Biochemist: The target is a PilZ domain-containing protein from Nitrospirota.

Target sequence: MEKRHAKRIKSDLQCELVSRSLRYTGSIENIGEDGLSMTIPPTKTRVNIPVGMTFIVKFKGRSGDTHELQCRIVRPHKILPGKPVSDVGMEIIKRPPEYLEFLKTLKK

Starting minibinder: PSPELLARAERMYEEHDRLWRDYQRAKKSGNPGEYRRAKRRFDAFYDKYESVVARIQELERRSQ

Structure prediction before any mutation:
């Protein structure tokens, strides 16, 4: 990972982060083969989301098809004073085969 | 949510971060006993912290 960083594609995909007890909504800001980053509105969370937590990230592509990725927090979520949103970095643990095809549609 | 609950969540965030690092270190060590113990501690704390965060979210929702 350190020597090769998969390219990230800028995006604006609405998503849900779902775990056993937690649910957040947010926006995927960039997405790639191995990871993604997203923002979560501060009105939906008052606590940090620690590194190591896992979520199913659910989002819809332009055609309306639903994608679900198993992801893990690798860059800590931190609520920043004066910022309207929180930034979160995630690695993708499991990617279904159709996900790679979806990424190709974003490259155009 | 109360100031005490928020302060507790902040302390638990720091402990969770420490347990995560211990777990990763144990995983790299190749020692099966150390790995198993570290993973168990991390998993147990993970559930506890997730519950506290969920309670805070619920209280935030009710205050609206």
């Amino acid at each position: 990972m350190e020597k090769r960083h998969a390219k990230r594609i800028k995006s604006d995909l609405q998503c849900e982060l779902v775990s056993r007890s937690l649910r957040y909504t947010g926006s995927i800001e960039n997405i790639g083969e191995d990871g993604l980053s997203m923002t979560i509105p501060p009105t939906k969370t008052r606590v940090n989301i620690p590194v190591g937590m896992t979520f199913i990230v659910k989002f819809k592509g332009r055609s309306g098809d639903t994608h679900e990725l198993q992801c893990r927090i690798v860059r800590p979520h931190k609520i920043l004073p004066g910022k309207p949103v929180s930034d979160v970095g995630m690695e993708i643990i499991k990617r279904p085969p159709e996900y790679l095809e979806f990424l190709k549609t974003l490259k155009k | 949510p109360s100031p005490e609950l928020l302060a507790r969540a902040e302390r638990m965030y720091e402990e969770h971060d420490r347990l995560w690092r211990d777990y990763q270190r144990a995983k790299k060590s190749g020692n099966p006993g150390e790995y198993r113990r570290a993973k168990r501690r991390f998993d147990a704390f993970y559930d506890k912290y997730e519950s506290v965060v969920a309670r805070i979210q619920e209280l935030e929702r009710r205050s609206q």

Structural biologist: Every structure and binding effect here is computed, not measured.

Biochemist: Is this binder improved by Tyr49Glu/Glu50Arg, in its second helix?

Structural biologist: The starting design has no reliable pose, so neither residue has known partners. Predicted binding worsens, and with the variant equally unplaced, contacts can't say why.

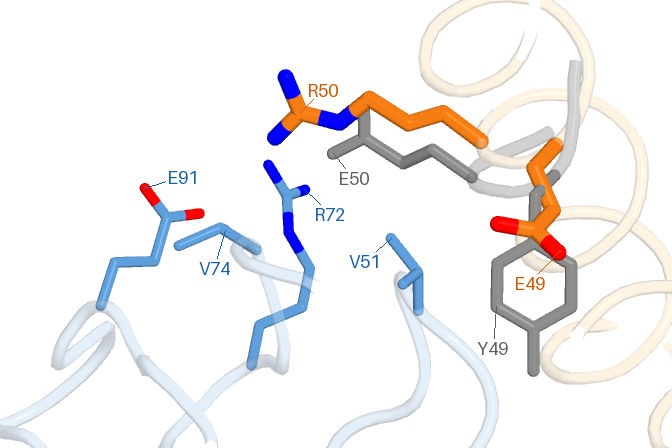
Binder changes Tyr49Glu/Glu50Arg near target Val51, Arg72, Val74 and Glu91, old binder overlaid on the new pose, with old side chains gray, new ones orange and target residues blue. Here and below, any dashes link polar atoms that lie close in one sampled model; the description keeps to bonds found in a majority of the models.

Biochemist: Is Tyr13Ser/Trp20Val/Val53Trp, spanning both helices, an upgrade or a downgrade?

Structural biologist: A predicted downgrade, still without a trustworthy pose. Losing two aromatics from the first helix may cost packing.

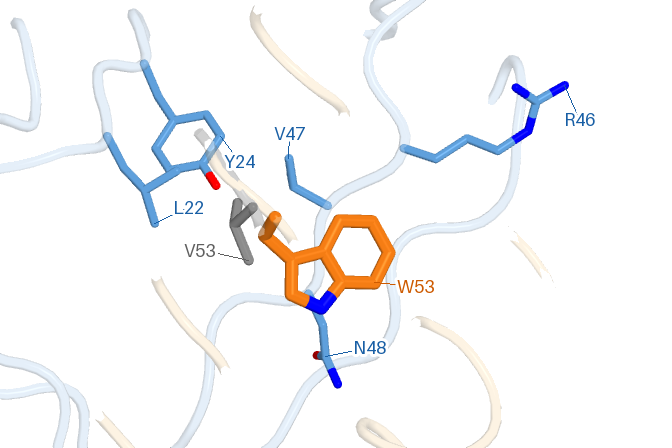
Binder change Val53Trp near target Leu22, Tyr24 and Val47.

Biochemist: How does Tyr46Phe/Asp47Asn/Ala54Met, in the second helix, compare with the start?

Structural biologist: Its predicted affinity falls short. There are no dependable contacts to explain that.

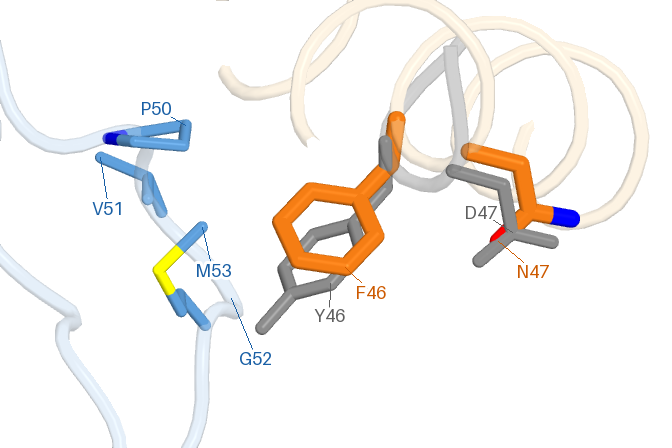
Binder changes Tyr46Phe/Asp47Asn near target Pro50 to Met53, old binder overlaid on the new pose.

Biochemist: Does His16Pro/Gln64Asn, in the first helix and the tail, disrupt association?

Structural biologist: No, modelled association is unaffected. Proline usually strains a helix, but this unsettled binder may have little to lose.

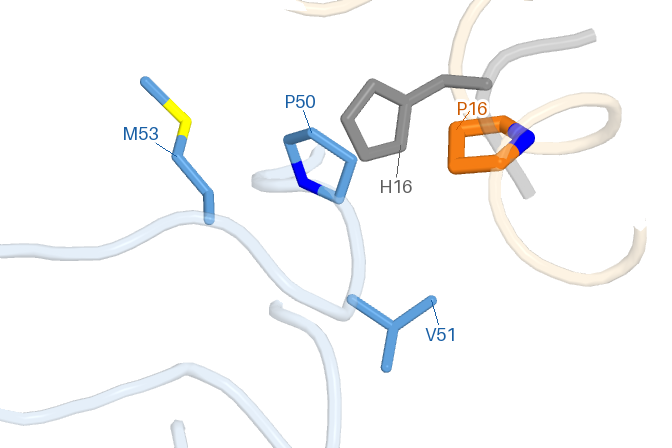
Binder change His16Pro near target Pro50, Val51 and Met53.

Biochemist: With Glu50His alone, does the binder hold on as well?

Structural biologist: About as well, by prediction, and its placement stays uncertain. Removing that negative charge is apparently not enough.

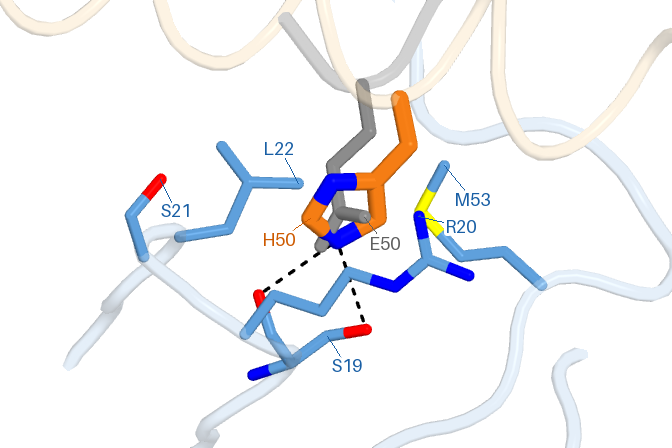
Binder change Glu50His near target Ser19 to Leu22 and Met53.

Biochemist: Would ordering Ile56Pro, late in the second helix, give me a better binder?

Structural biologist: No, a worse one is expected, again with no firm pose. Proline lacks the backbone NH that a helix needs, so it may distort this one.

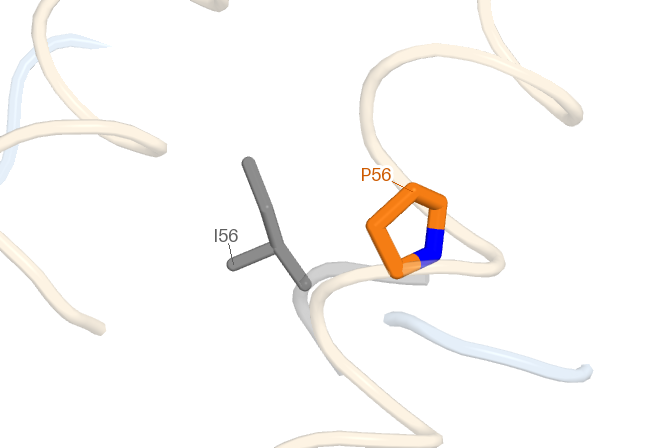
Binder change Ile56Pro, old binder overlaid on the new pose, with no target residue close enough to draw.

Biochemist: Does Glu50Pro, earlier in that helix, improve things?

Structural biologist: It appears not; computed binding worsens and the pose remains unresolved. Since histidine is tolerated here, I suspect backbone strain.

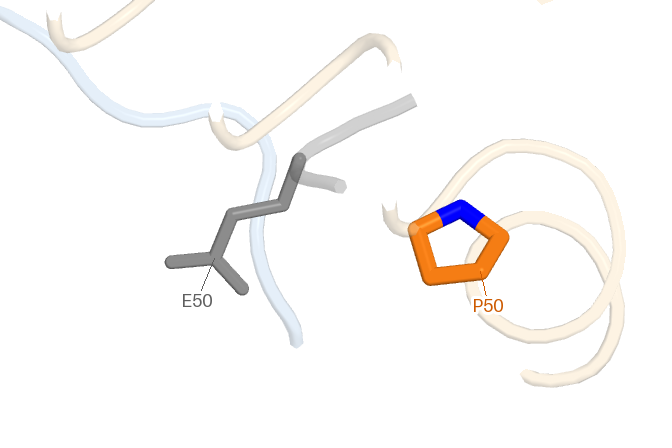
Binder change Glu50Pro, old binder overlaid on the new pose, with no target residue close enough to draw.

Biochemist: Is Tyr13Glu/Glu50Thr/Val53Leu, across both helices, a step up or down from the start?

Structural biologist: A predicted step up, and it becomes the working design. A pose emerges: binder Glu13 hydrogen-bonds to target Asn48, Thr50 packs against target Met53, and Leu53 against target Leu22 and Val47. Leucine's longer reach plausibly suits that hydrophobic patch, though the three changes share the credit.

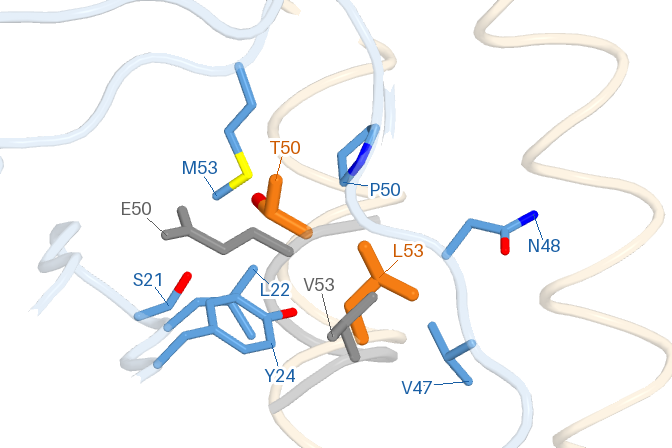
Binder changes Glu50Thr/Val53Leu near target Leu22, Val47 and Met53.

Biochemist: The binder's N-terminal Pro1 only grazes target Thr45. How does Pro1Ser compare with the working design?

Structural biologist: It falls short in predicted affinity. Ser1 makes no lasting contact, while binder Glu60 gains packing against target Thr43. Such small shifts don't readily explain the loss.

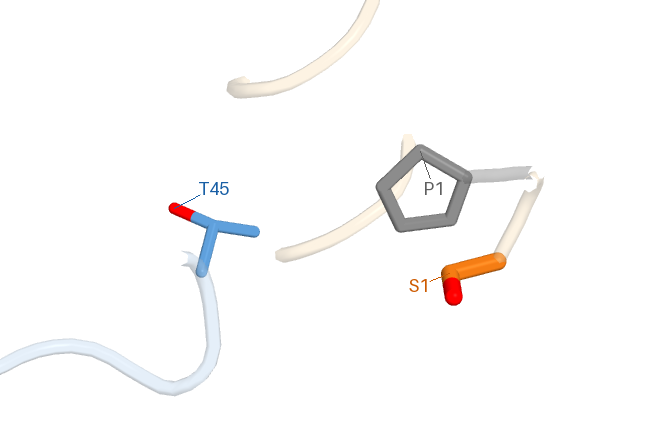
Binder change Pro1Ser near target Thr45.

Biochemist: In the binder's first helix, His16 packs against target Pro50 and hydrogen-bonds to the Val51 backbone, while Asp17 brushes that valine. Does His16Phe/Asp17Asn disrupt association?

Structural biologist: No, modelled association is promoted, and both changes stay. Phe16 covers target Pro50, Gly52 and Met53, and Asn17 skims Pro50, though binder Thr50 loses target Met53. A nonpolar ring probably suits this loop better than the hydrogen bond, but it isn't tested alone.

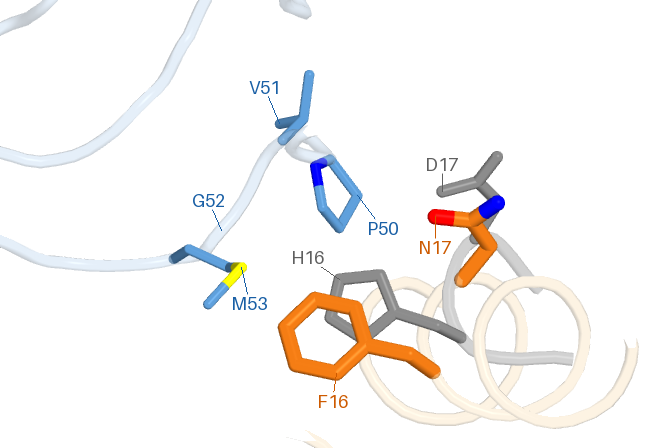
Binder changes His16Phe/Asp17Asn near target Pro50 to Met53.

Biochemist: Besides Pro1's light touch on target Thr45, the binder's second helix rests Ala54 on target Ser21, and Glu60 packs and hydrogen-bonds with target Lys44 and Thr45. Does Pro1Ala/Ala54Met/Glu60Leu hold on as well?

Structural biologist: No, less well, by prediction. Met54 spreads over target Arg20, Ser21 and Leu22, but Ala1 loses contact, Leu60 keeps only packing on target Thr45, and binder Thr50 leaves target Leu22. Leucine can't replace glutamate's hydrogen bonds, a likely cost, although losing Pro1 also hurts on its own.

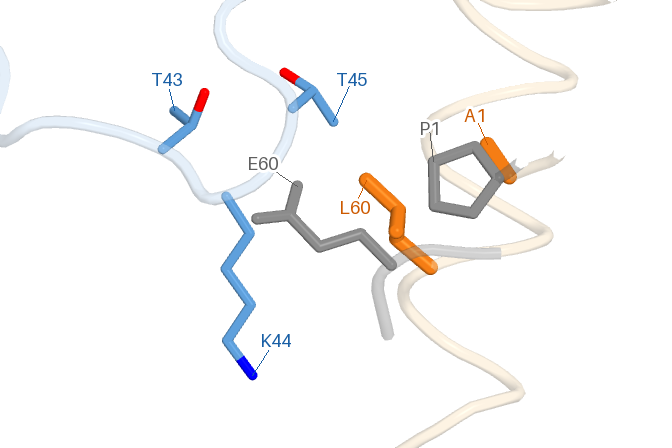
Binder changes Glu60Leu/Pro1Ala near target Thr43, Lys44 and Thr45.

Biochemist: Binder Tyr46, in the second helix, packs against target Met53 and hydrogen-bonds to Thr54, backbone included. Would ordering Tyr46Glu get me a better binder?

Structural biologist: Yes, a far better one is predicted, so it is carried forward. Glu46 gives up the packing but keeps the hydrogen bonds, and binder Thr50 and Ala54 gain contact with target Ser19 and Leu22, respectively. A carboxylate is a good acceptor, and shedding the ring may let the helix sit closer to the target's strands.

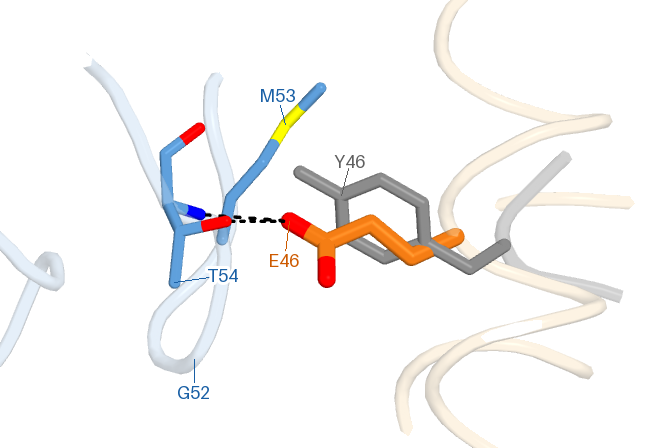
Binder change Tyr46Glu near target Gly52, Met53 and Thr54.

Biochemist: Binder Phe16 lies across target Pro50, Gly52 and Met53, and Tyr49 also meets that proline. Is the binder improved by Phe16Leu/Tyr49Phe?

Structural biologist: It appears not; predicted binding hardly changes. Leu16 keeps only target Pro50, and binder Glu60 loses target Lys44, but Phe49 and Glu46 pick up target Met53. The gains may offset the losses.

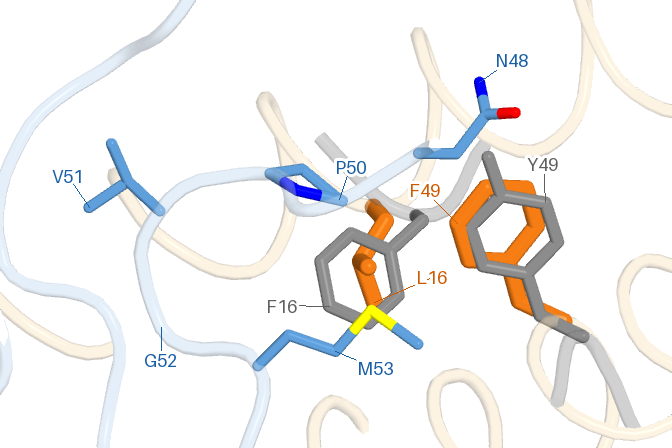
Binder changes Phe16Leu/Tyr49Phe near target Pro50, Gly52 and Met53.

Biochemist: With Phe16 still on that loop, binder Leu53 touches target Leu22, Val47 and Met53, and Ala54 touches target Ser21 and Leu22. Is Phe16Met/Leu53Ser/Ala54Pro an upgrade or a downgrade?

Structural biologist: A large predicted downgrade, and the pose is no longer reliable. Proline may bend the helix where it meets the target, while serine removes hydrophobic bulk next door. I can't separate the three effects.

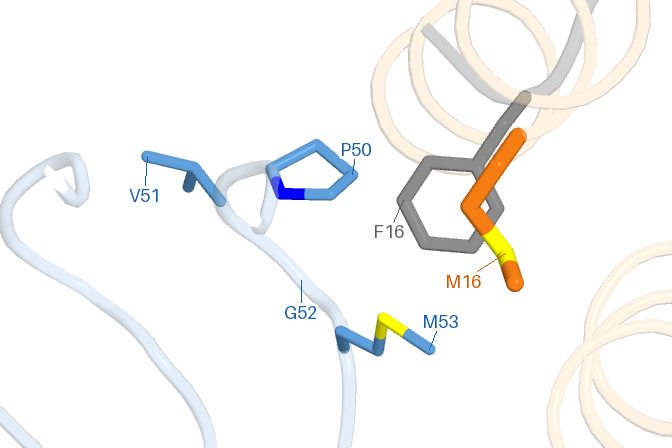
Binder change Phe16Met near target Pro50 to Met53, variant overlaid on the earlier design's pose.

Biochemist: Binder Asn31, in the connecting loop, and Asp43, in the second helix, have no stable partners, and Ser63 just brushes target Lys44. How does Asn31Asp/Asp43Glu/Ser63Ala compare?

Structural biologist: It closely matches the working design in computed affinity. None of the new residues engages the target consistently, which probably explains it.

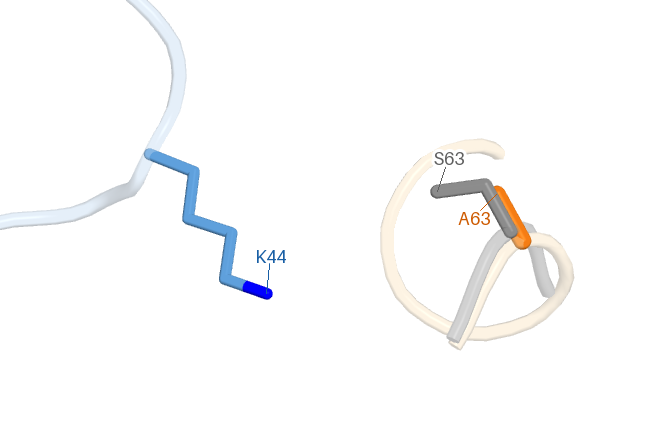
Binder change Ser63Ala, from the triple variant, near target Lys44.

Biochemist: Does Ser63Ala by itself, at the end of that helix, disrupt association?

Structural biologist: No, predicted association is unaffected. The faint contact with target Lys44 disappears, so it seems dispensable.

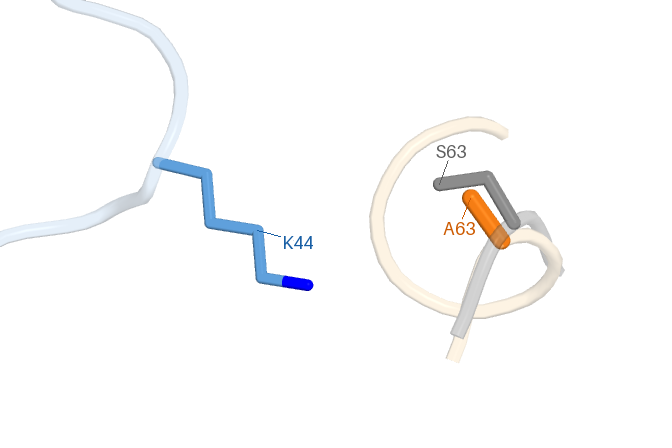
Binder change Ser63Ala near target Lys44.

Biochemist: In the second helix, binder Phe42 rests on target Gly52, and Leu53 still meets target Leu22, Val47 and Met53. Does Phe42Leu/Leu53Asn hold on as well?

Structural biologist: Yes, about as well in the prediction, but the working design stays. Leu42 only grazes target Arg72, Asn53 keeps just target Leu22, and binder Glu46 gains target Met53. Leucine at 53 therefore seems not to be essential.

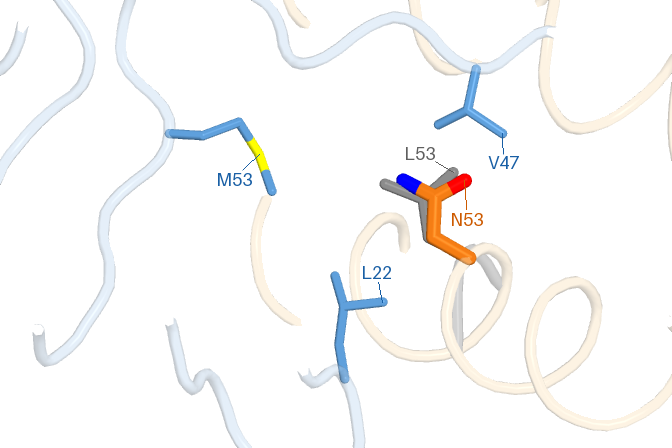
Binder change Leu53Asn near target Leu22, Val47 and Met53.

Biochemist: Binder Tyr23, in the first helix, has no regular contact with the target. Would ordering Tyr23Arg give me a better binder?

Structural biologist: Yes, a better one is expected, and the change is kept. Arg23 sits near target Arg72, where like charges should repel, so the contacts don't explain the gain.

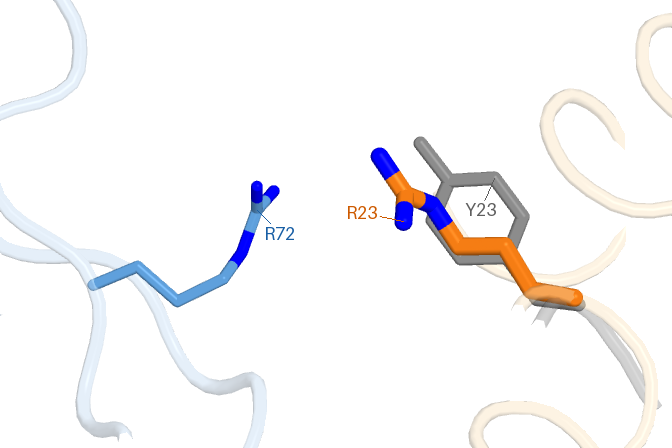
Binder change Tyr23Arg near target Arg72.

Biochemist: Which design comes out best overall?

Structural biologist: That last one, carrying Tyr13Glu/His16Phe/Asp17Asn/Tyr23Arg/Tyr46Glu/Glu50Thr/Val53Leu. It is predicted to bind far better than the start, with a well-defined interface.

Final sequence: PSPELLARAERMEEEFNRLWRDRQRAKKSGNPGEYRRAKRRFDAFEDKYTSVLARIQELERRSQ

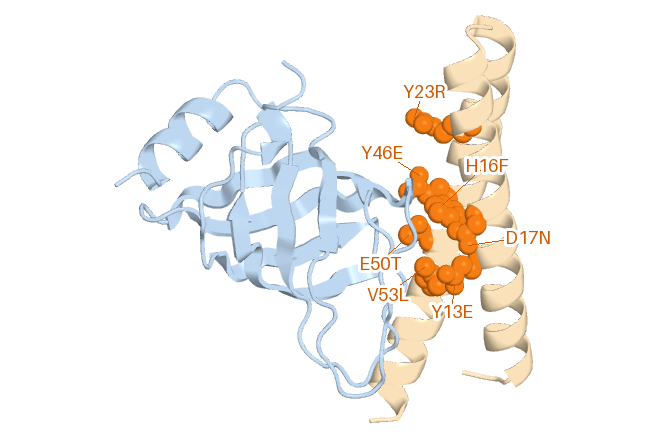
The final complex, target pale blue and binder pale orange, with side chains that differ from the start as orange spheres.

Biochemist: So what does this target want from a binder?

Structural biologist: The predictions favor nonpolar cover for the target's Pro50 to Met53 stretch, supplied by binder Phe16, Trp20, Phe42 and Tyr49. Binder Thr50, Leu53 and Ala54 gather around target Leu22, where small to medium side chains fit. Both patches tolerate some substitution.

Around them, the predictions favor polar anchors. The clearest is glutamate at binder position 46, hydrogen-bonding to target Thr54. Binder Asp47 and Glu60 form salt bridges with target Arg20 and Arg46, respectively, while Gln57 and Gln64 hydrogen-bond to the target's backbone at Arg23 and Lys44. Pro1 and Arg23 in the binder are also favored, for unclear reasons.

They argue against proline in the second helix and, less firmly because other changes come with them, against a hydrophobic residue at binder position 60 or methionine at 54.